# A nanobody against an MbcA/ParS/Xre family antitoxin

The target was an MbcA/ParS/Xre antitoxin family protein from Vibrionaceae, or possibly one domain of it. The site comprised its N-terminal strand and a neighbouring surface of helices and loops.

Target sequence: MNIKHINHHISEMILDLFDGDMDMAEEWLCTPKCFLNNETPLDALTTSGGANRVVEAIQRIKRGDFS

Starting nanobody sequence: QVQLVESGGGVVQPGRSLRLSCAASGSTSGILGMGWYRQAPGKQRELVASILILNGYTNYADSVKGRFTISRDNSKNTMYLQMNSLKPEDTAVYYCYAVELRRLGRGSADIYIYWGQGTQVTVSS

Predicted starting complex, target first:
Amino acid sequence: MNIKHINHHISEMILDLFDGDMDMAEEWLCTPKCFLNNETPLDALTTSGGANRVVEAIQRIKRGDFS
Amino acid sequence: QVQLVESGGGVVQPGRSLRLSCAASGSTSGILGMGWYRQAPGKQRELVASILILNGYTNYADSVKGRFTISRDNSKNTMYLQMNSLKPEDTAVYYCYAVELRRLGRGSADIYIYWGQGTQVTVSS
């Protein structure tokens, strides 16, 4: 049985986006996103390329907090 | 911990059908979604289909839409992939996966991905 733990830093970024609200984090993870070609972040995290796009998206959302 | 066991692979002729199964056992309450990836020789692993536990929403790769159907039996913690109208390009090792959001307490969590060992599907005449 192969197990892959997602980088703890990525998990922290997702939770920080929602101020620790687990229900909001779950909903975000399970909602298809245009920037992922209509894949969910949950599915994207299964590859390193998709995980990188999820990190980039979180960073863009956080920068939007300045506007 | 979550264990995933795939079954149902085999050798079939083009145009025929196969049904893959993925049984999940262990501590499965935190699983948010499950699905299938495949990897053909010399190619990168690609997503085939996925299903969300919360609402049953499904997603499919364009190459399998209309031919493959993902489903889940909640009572048995088993996910299925019905593969109809199989083509030689569907030949690959098929891996089931599950994604868990594991709550650690005090508003903290981690994300785990579990992979099965894979089951071979070969479509040739």

The structures and binding effects described here may be plausible, but all were computed and none was measured. Residues are numbered sequentially along each chain, without an antibody numbering scheme. All mutations were in the binder, and each variant was built from and compared with the reference, meaning the best design up to that point.

## The CDR3 strand and the helical face

Together, asparagine 59 to tyrosine, isoleucine 111 to phenylalanine and isoleucine 113 to histidine likely disfavored complex formation. In CDR3, Ile111 and Ile113 had paired backbone to backbone with target Ile6 and Lys4, respectively, and between them packed against target Ile6, Leu29 and Thr46. Asn59 in CDR2 had been peripheral. The variant could not be placed reliably, possibly because rings fitted poorly beside the paired strands.

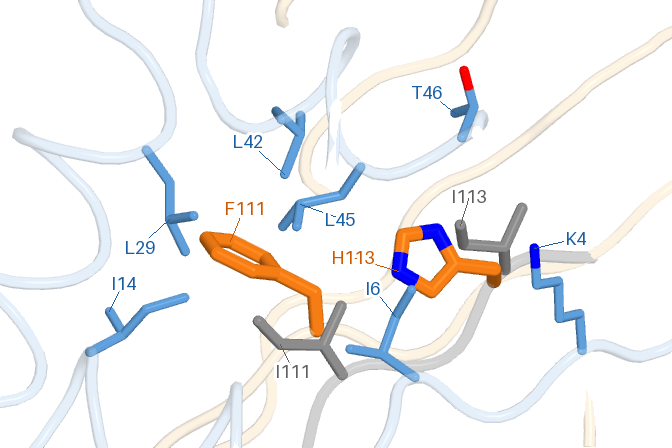
Isoleucine 111 to phenylalanine and isoleucine 113 to histidine are overlaid on the earlier pose near target Lys4, Ile6, Leu29 and Thr46, with old side chains gray, new ones orange and target residues blue. Here and below, any dashes link polar atoms that lie close in one sampled model; the description keeps to bonds found in a majority of the models.

For the leucine 101 to isoleucine variant, predicted affinity declined. Leu101 in CDR3 had rested against target Glu26, and its isomer gave no dependable binding geometry. Since size and hydrophobicity hardly changed, branching closer to the backbone may have disturbed the loop or its fit.

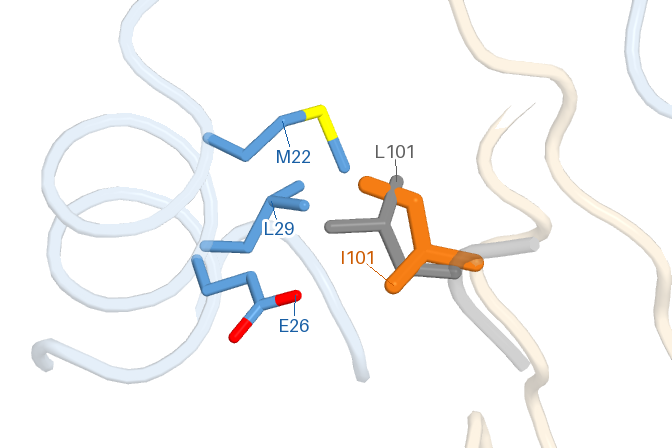
Leucine 101 to isoleucine is shown with target Met22, Glu26 and Leu29.

Introduced into the reference, leucine 32 to arginine and aspartate 110 to phenylalanine produced a predicted loss in binding. Leu32 in CDR1 had lain against target Glu26, Cys30 and Leu42, while Asp110 in CDR3 had hydrogen-bonded to target His5, His8 and Ser11. The new arrangement was uncertain. Either a charge on a partly nonpolar patch or a ring unable to make those bonds could have been responsible.

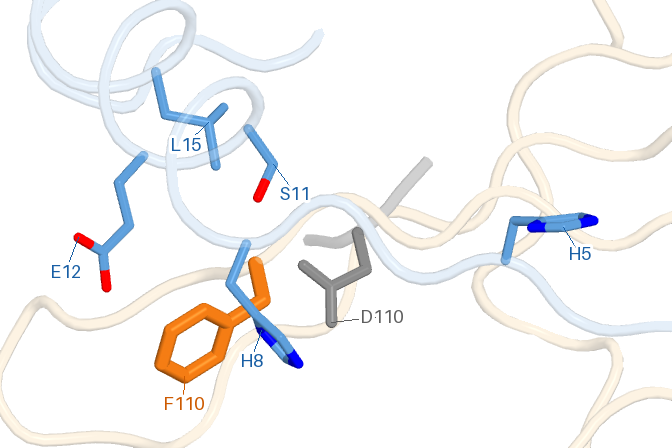
Aspartate 110 to phenylalanine is shown with target His5, His8 and Ser11.

Following glycine 33 to leucine, leucine 54 to arginine and arginine 103 to lysine, the modelled complex was more stable. Gly33 in CDR1 had only grazed target Leu42, whereas Leu33 packed against both it and target Asp43. In CDR2, previously unengaged position 54 gained a salt bridge to target Glu27 and contact with target Cys30. Lys103 in CDR3 stayed against target Met22. Filling space and complementing an acidic surface were both plausible benefits, and all three mutations entered the reference.

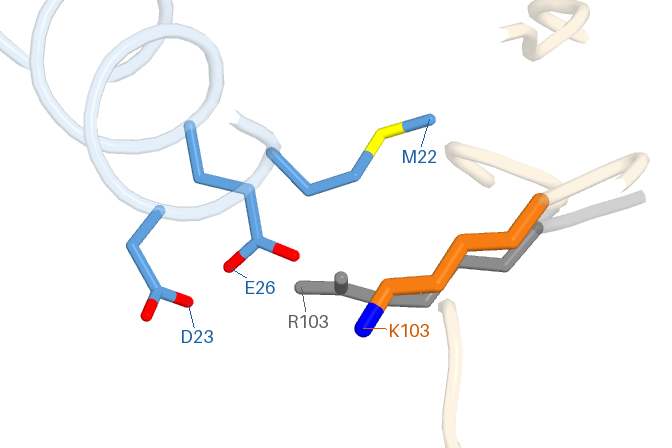
Arginine 103 to lysine is shown with target Met22, Asp23 and Glu26.

## CDR2 and the length of CDR3

With tyrosine 57 to arginine and isoleucine 113 to phenylalanine, predicted binding went down. Tyr57 in CDR2 had leaned on target Pro32, a common pairing of rings, and Ile113 had sat against target Ile6 and Thr46. No convincing complex emerged, so lost proline packing and crowding at the strand both remained possible causes.

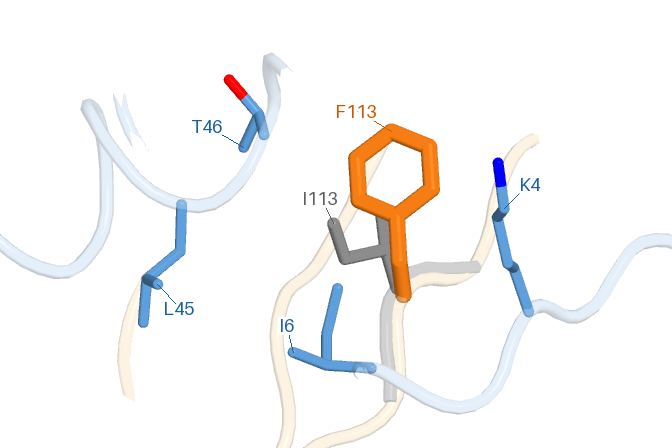
Isoleucine 113 to phenylalanine is shown with target Lys4, Ile6, Leu45 and Thr46.

Serine 50 to arginine, asparagine 59 to tyrosine and leucine 101 to glycine likely disfavored complex formation strongly. Ser50 in CDR2 had hydrogen-bonded to target Asp43, with Asn59 nearby, and Leu101 had covered target Glu26 and Leu29. The binder's placement became unreliable. Arginine may have been too long for serine's place despite its complementary charge, while glycine removed a packing side chain.

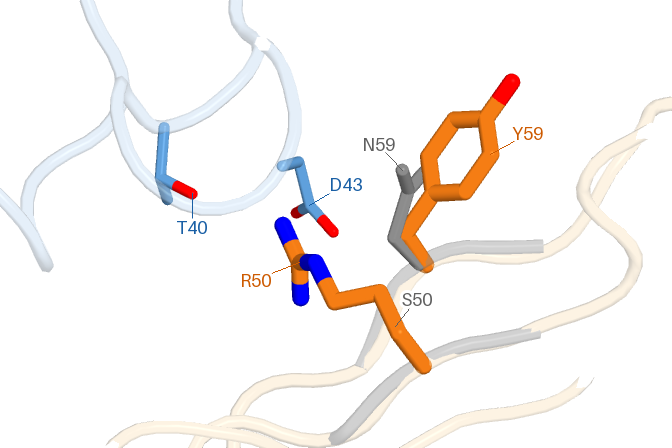
Serine 50 to arginine and asparagine 59 to tyrosine are overlaid on the earlier pose beside target Thr40 and Asp43.

For the variant combining glycine 107 to lysine and tyrosine 112 to phenylalanine, computed affinity improved. Lys107 settled against target Gly20, which glycine had only brushed. Phe112 kept tyrosine's contact with target His5 and added target Ile3, perhaps because a less polar ring suited that aliphatic neighbour. Both CDR3 mutations were carried forward, their separate contributions unresolved.

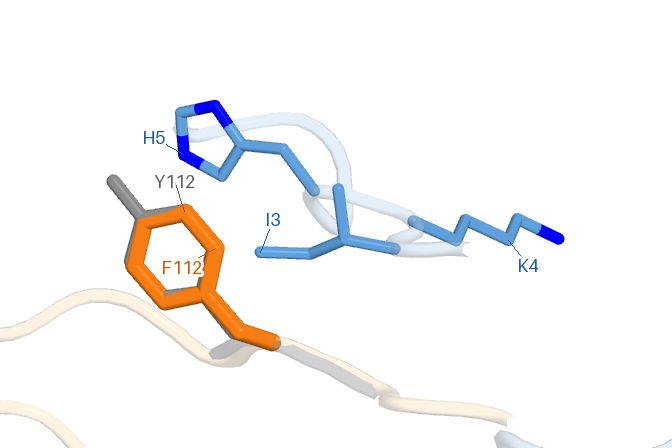
Tyrosine 112 to phenylalanine is shown with target Ile3, Lys4 and His5.

Introduced alone into this reference, tyrosine 57 to aspartate produced a large predicted loss in binding. Packing against target Pro32 disappeared, Asp57 found no lasting partner, and the nanobody adopted a different pose. This suggested that the ring helped position CDR2, although repulsion from the acidic target could also have contributed.

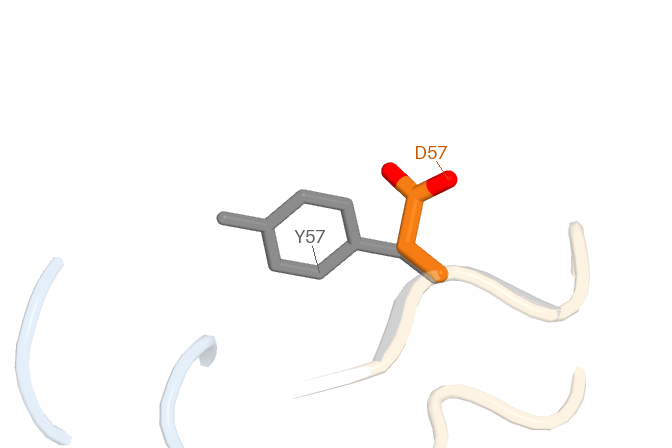
Tyrosine 57 to aspartate is shown with the old binder overlaid on the new pose and no target residue close enough to draw.

Following serine 50 to histidine, aspartate 110 to tyrosine and isoleucine 113 to glutamine, the complex was predicted to be much less stable. Bulky rings replaced the small hydrogen-bonding partners of target Asp43, His5 and His8, and an amide replaced the hydrocarbon beside target Ile6. Any of these could have hurt, and there was no trustworthy structure to distinguish them.

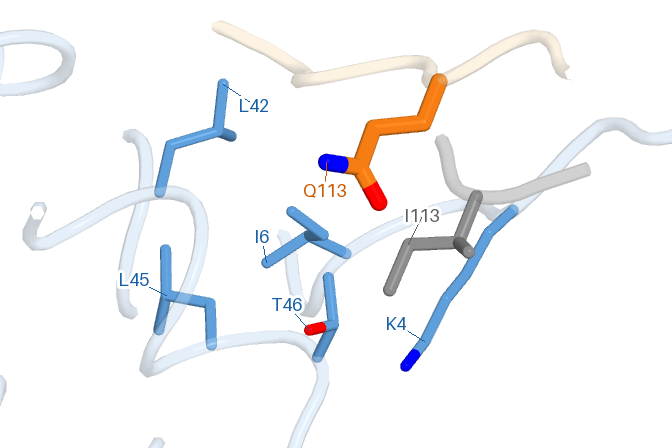
Isoleucine 113 to glutamine is shown with target Lys4, Ile6, Leu42 and Thr46.

With lysine 107 to aspartate, aspartate 110 to glutamate and phenylalanine 112 to tyrosine, expected binding fell sharply. The replaced residues had contacted target Gly20, the His5 and His8 pair, and Ile3, and the variant's geometry was unresolved. Tyrosine had been accommodated earlier, so suspicion fell more on the charge reversal near target Asp19 or the longer acid at binder position 110.

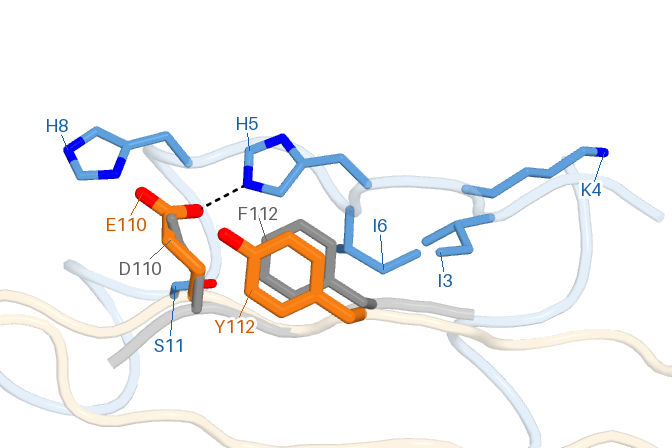
Aspartate 110 to glutamate and phenylalanine 112 to tyrosine are shown with target Ile3, His5, His8 and Ser11.

Tyrosine 57 to leucine with phenylalanine 112 to lysine likely disfavored complex formation by a wide margin. Leu57 still reached target Pro32, but Lys112 did not maintain the contacts with target Ile3 and His5. New interactions elsewhere, including a salt bridge from Arg54 to target Glu26, evidently did not compensate. Lost strand packing was the most visible explanation, though neither mutation was isolated.

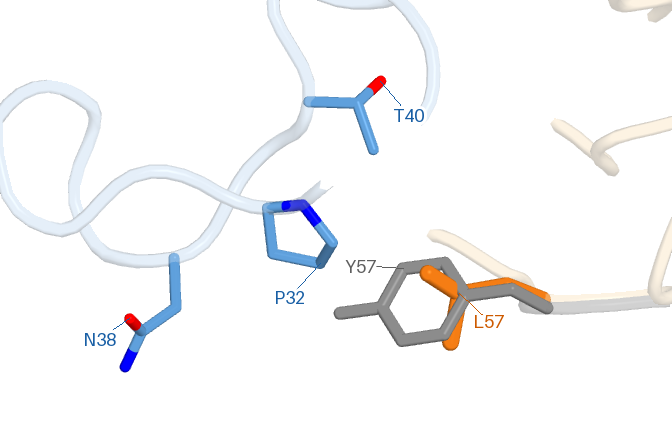
Tyrosine 57 to leucine is shown with target Pro32, Asn38 and Thr40.

For the variant with arginine 106 to glutamine and tyrosine 114 to glutamine, predicted affinity declined steeply. Within CDR3, Arg106 had only skimmed target Gly20 and Met22, whereas Tyr114 had packed against target Ile3. Without a credible pose, losing the ring seemed the simpler explanation, but removing a positive charge may also have mattered.

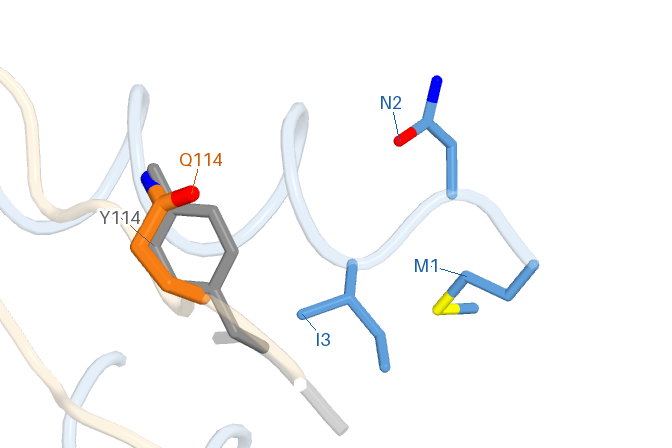
Tyrosine 114 to glutamine is shown with target Met1, Asn2 and Ile3.

In the same reference, tyrosine 57 to tryptophan and alanine 109 to serine produced a large loss in computed binding. Tyr57 had met target Pro32 and Ala109 had met target Met22, but the variant had no well-defined placement. The larger ring may have fitted poorly, or serine's hydroxyl may have been unsuited to the methionine surface.

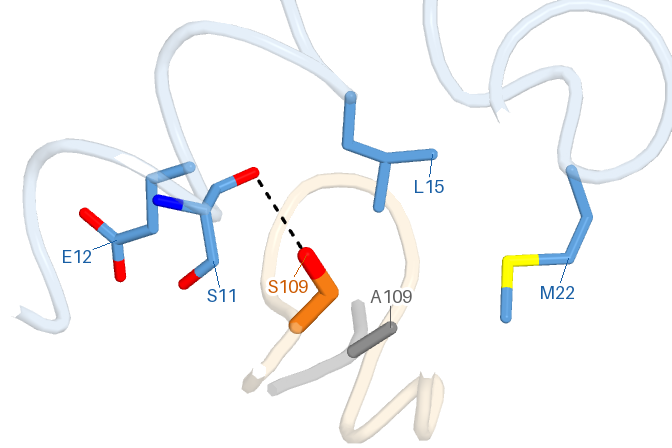
Alanine 109 to serine is shown with target Ser11, Leu15 and Met22.

## CDR2 beside target Cys30

Following arginine 54 to leucine, the modelled complex was about equally stable. This reversion gave up the salt bridge to target Glu27 and the packing against target Cys30, leaving a glancing contact with target Glu26. Those interactions apparently added little here, which pointed to Leu33 or Lys103 as the source of the earlier joint gain. The reference retained Arg54.

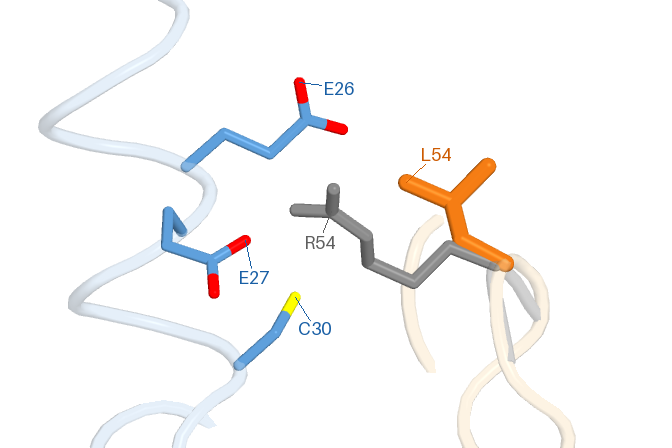
Arginine 54 to leucine is shown with target Glu26, Glu27 and Cys30.

With leucine 52 to threonine, predicted binding went up. Both side chains packed against target Cys30, so the direct contact did not explain the gain. Nearby Arg54, however, added salt bridges to target Asp23 and Glu26, while some packing elsewhere was lost. The smaller residue may have let CDR2 sit more favorably against the acidic helix. Thr52 joined the reference.

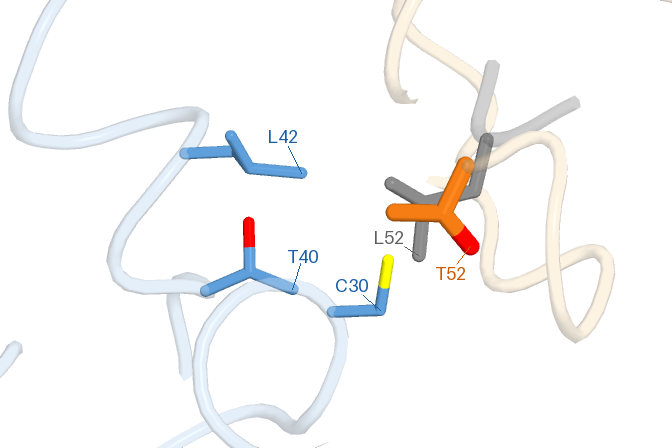
Leucine 52 to threonine is shown with target Cys30, Thr40 and Leu42.

## The target's Leu42 patch and N-terminal region

Leucine 33 to glutamine, tyrosine 57 to alanine and phenylalanine 112 to glutamate likely made complex formation far less favorable. Gln33 stayed against target Leu42 and hydrogen-bonded to target Asp43. Ala57, however, lost tyrosine's packing with target Pro32 and Thr40 and its bond to the backbone of target Asn38. Glu112 left target Ile3 and His5, and the pose shifted. Removing both rings probably outweighed the new hydrogen bond.

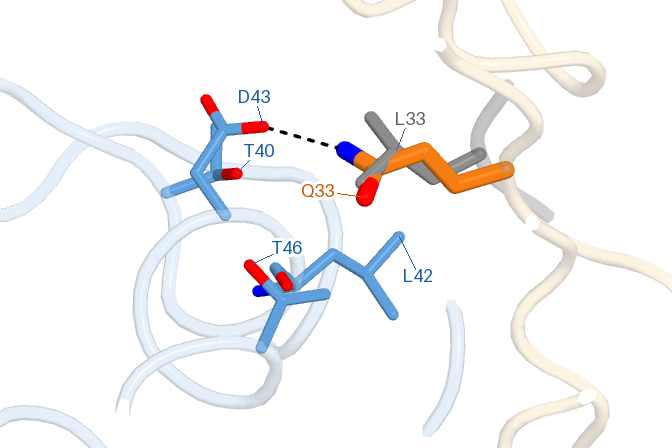
Leucine 33 to glutamine is shown with target Thr40, Leu42, Asp43 and Thr46.

For the phenylalanine 112 to asparagine variant, modelled affinity declined. The small amide made no persistent contact where the ring had covered target Ile3 and His5. Further along CDR3, Lys107 also lost its hold on target Asp19 and Gly20. This single mutation supported a role for the ring in strand packing, and perhaps in positioning the loop.

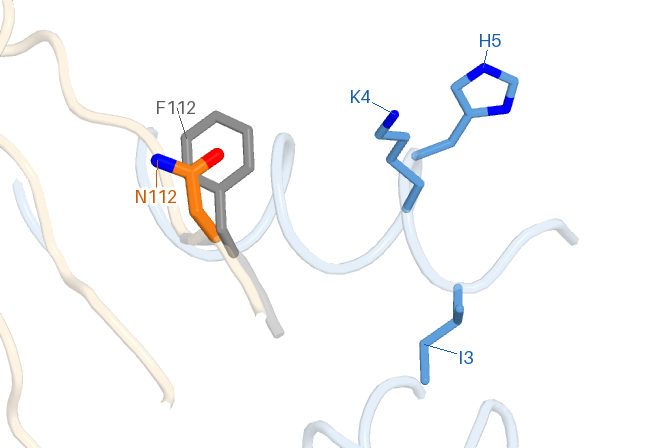
Phenylalanine 112 to asparagine is shown with target Ile3, Lys4 and His5.

Introduced together, valine 99 to isoleucine, lysine 107 to glycine and alanine 109 to leucine produced a predicted loss in binding. Both enlarged CDR3 residues gained contacts, Ile99 with target Thr46 and Leu109 with target Leu15. Yet Gly107 lacked lysine's hydrogen bond to the backbone of target Asp19, and binder positions 109 and 110 lost theirs to target Ser11. Extra nonpolar contact seemed a poor exchange for these bonds.

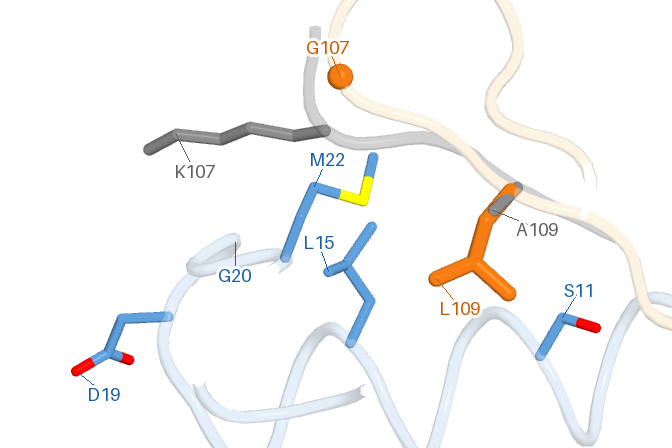
Alanine 109 to leucine and lysine 107 to glycine are shown with target Ser11, Leu15, Asp19, Gly20 and Met22.

Following leucine 33 to tyrosine, the computed complex was far less stable. Leu33 had fitted against target Leu42 and Asp43, whereas the tyrosine variant could not be positioned with confidence. Given that glycine had scarcely reached this surface, the space appeared to suit a medium side chain but not a long, rigid ring.

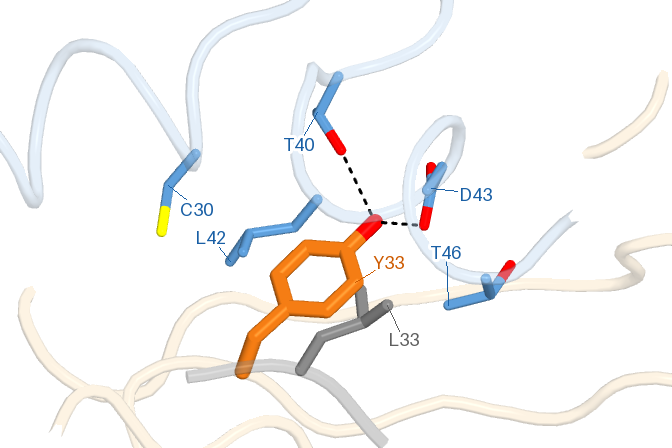
Leucine 33 to tyrosine is shown with target Cys30, Thr40, Leu42 and Asp43.

## The whole interface

The best design carried glycine 33 to leucine, leucine 52 to threonine, leucine 54 to arginine, arginine 103 to lysine, glycine 107 to lysine and tyrosine 112 to phenylalanine. It was predicted to bind far better than the starting nanobody, with a confidently modelled interface.

Final sequence: QVQLVESGGGVVQPGRSLRLSCAASGSTSGILLMGWYRQAPGKQRELVASITIRNGYTNYADSVKGRFTISRDNSKNTMYLQMNSLKPEDTAVYYCYAVELRKLGRKSADIFIYWGQGTQVTVSS

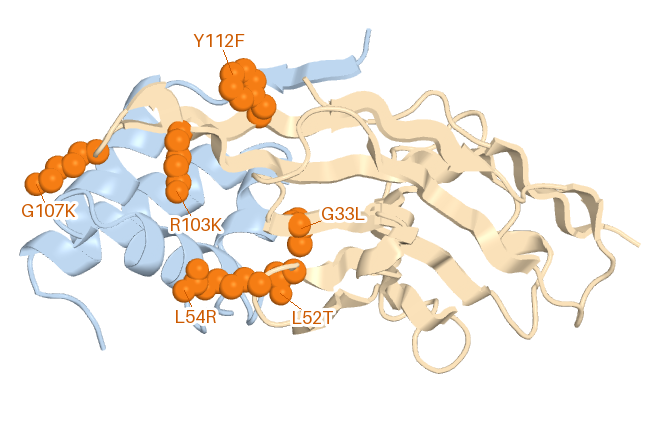
The final complex is shown with the target pale blue, the binder pale orange and side chains that differ from the start as orange spheres.

The predictions favored a CDR3 strand whose Ile111, Ile113 and adjoining framework Trp115 paired with the backbone of target Ile6, Lys4 and Asn2. Along it, they favored aromatic residues at 112 and 114 over target Ile3, and a short acid at 110 facing target His5, His8 and Ser11. Of these, only position 112 was tested alone. Earlier in the loop, leucine was preferred to isoleucine at 101, while Lys107 and a small Ala109 had support only from combined mutations.

Across the helices and loops, the predictions favored leucines at 32 and 33 against target Leu42, a small hydrogen-bonding residue at 50 for target Asp43, threonine at 52 beside target Cys30, and tyrosine at 57 against target Pro32. The evidence for 32 and 50 again came from combinations. Arg54 complemented the acidic helix, although it made little difference when tested before Thr52 was present. The clearest things to avoid were tyrosine at 33, aspartate at 57 and polar, nonaromatic residues at 112, followed less certainly by bulkier residues at 50 or 110 and aromatic or polar replacements for Ile113.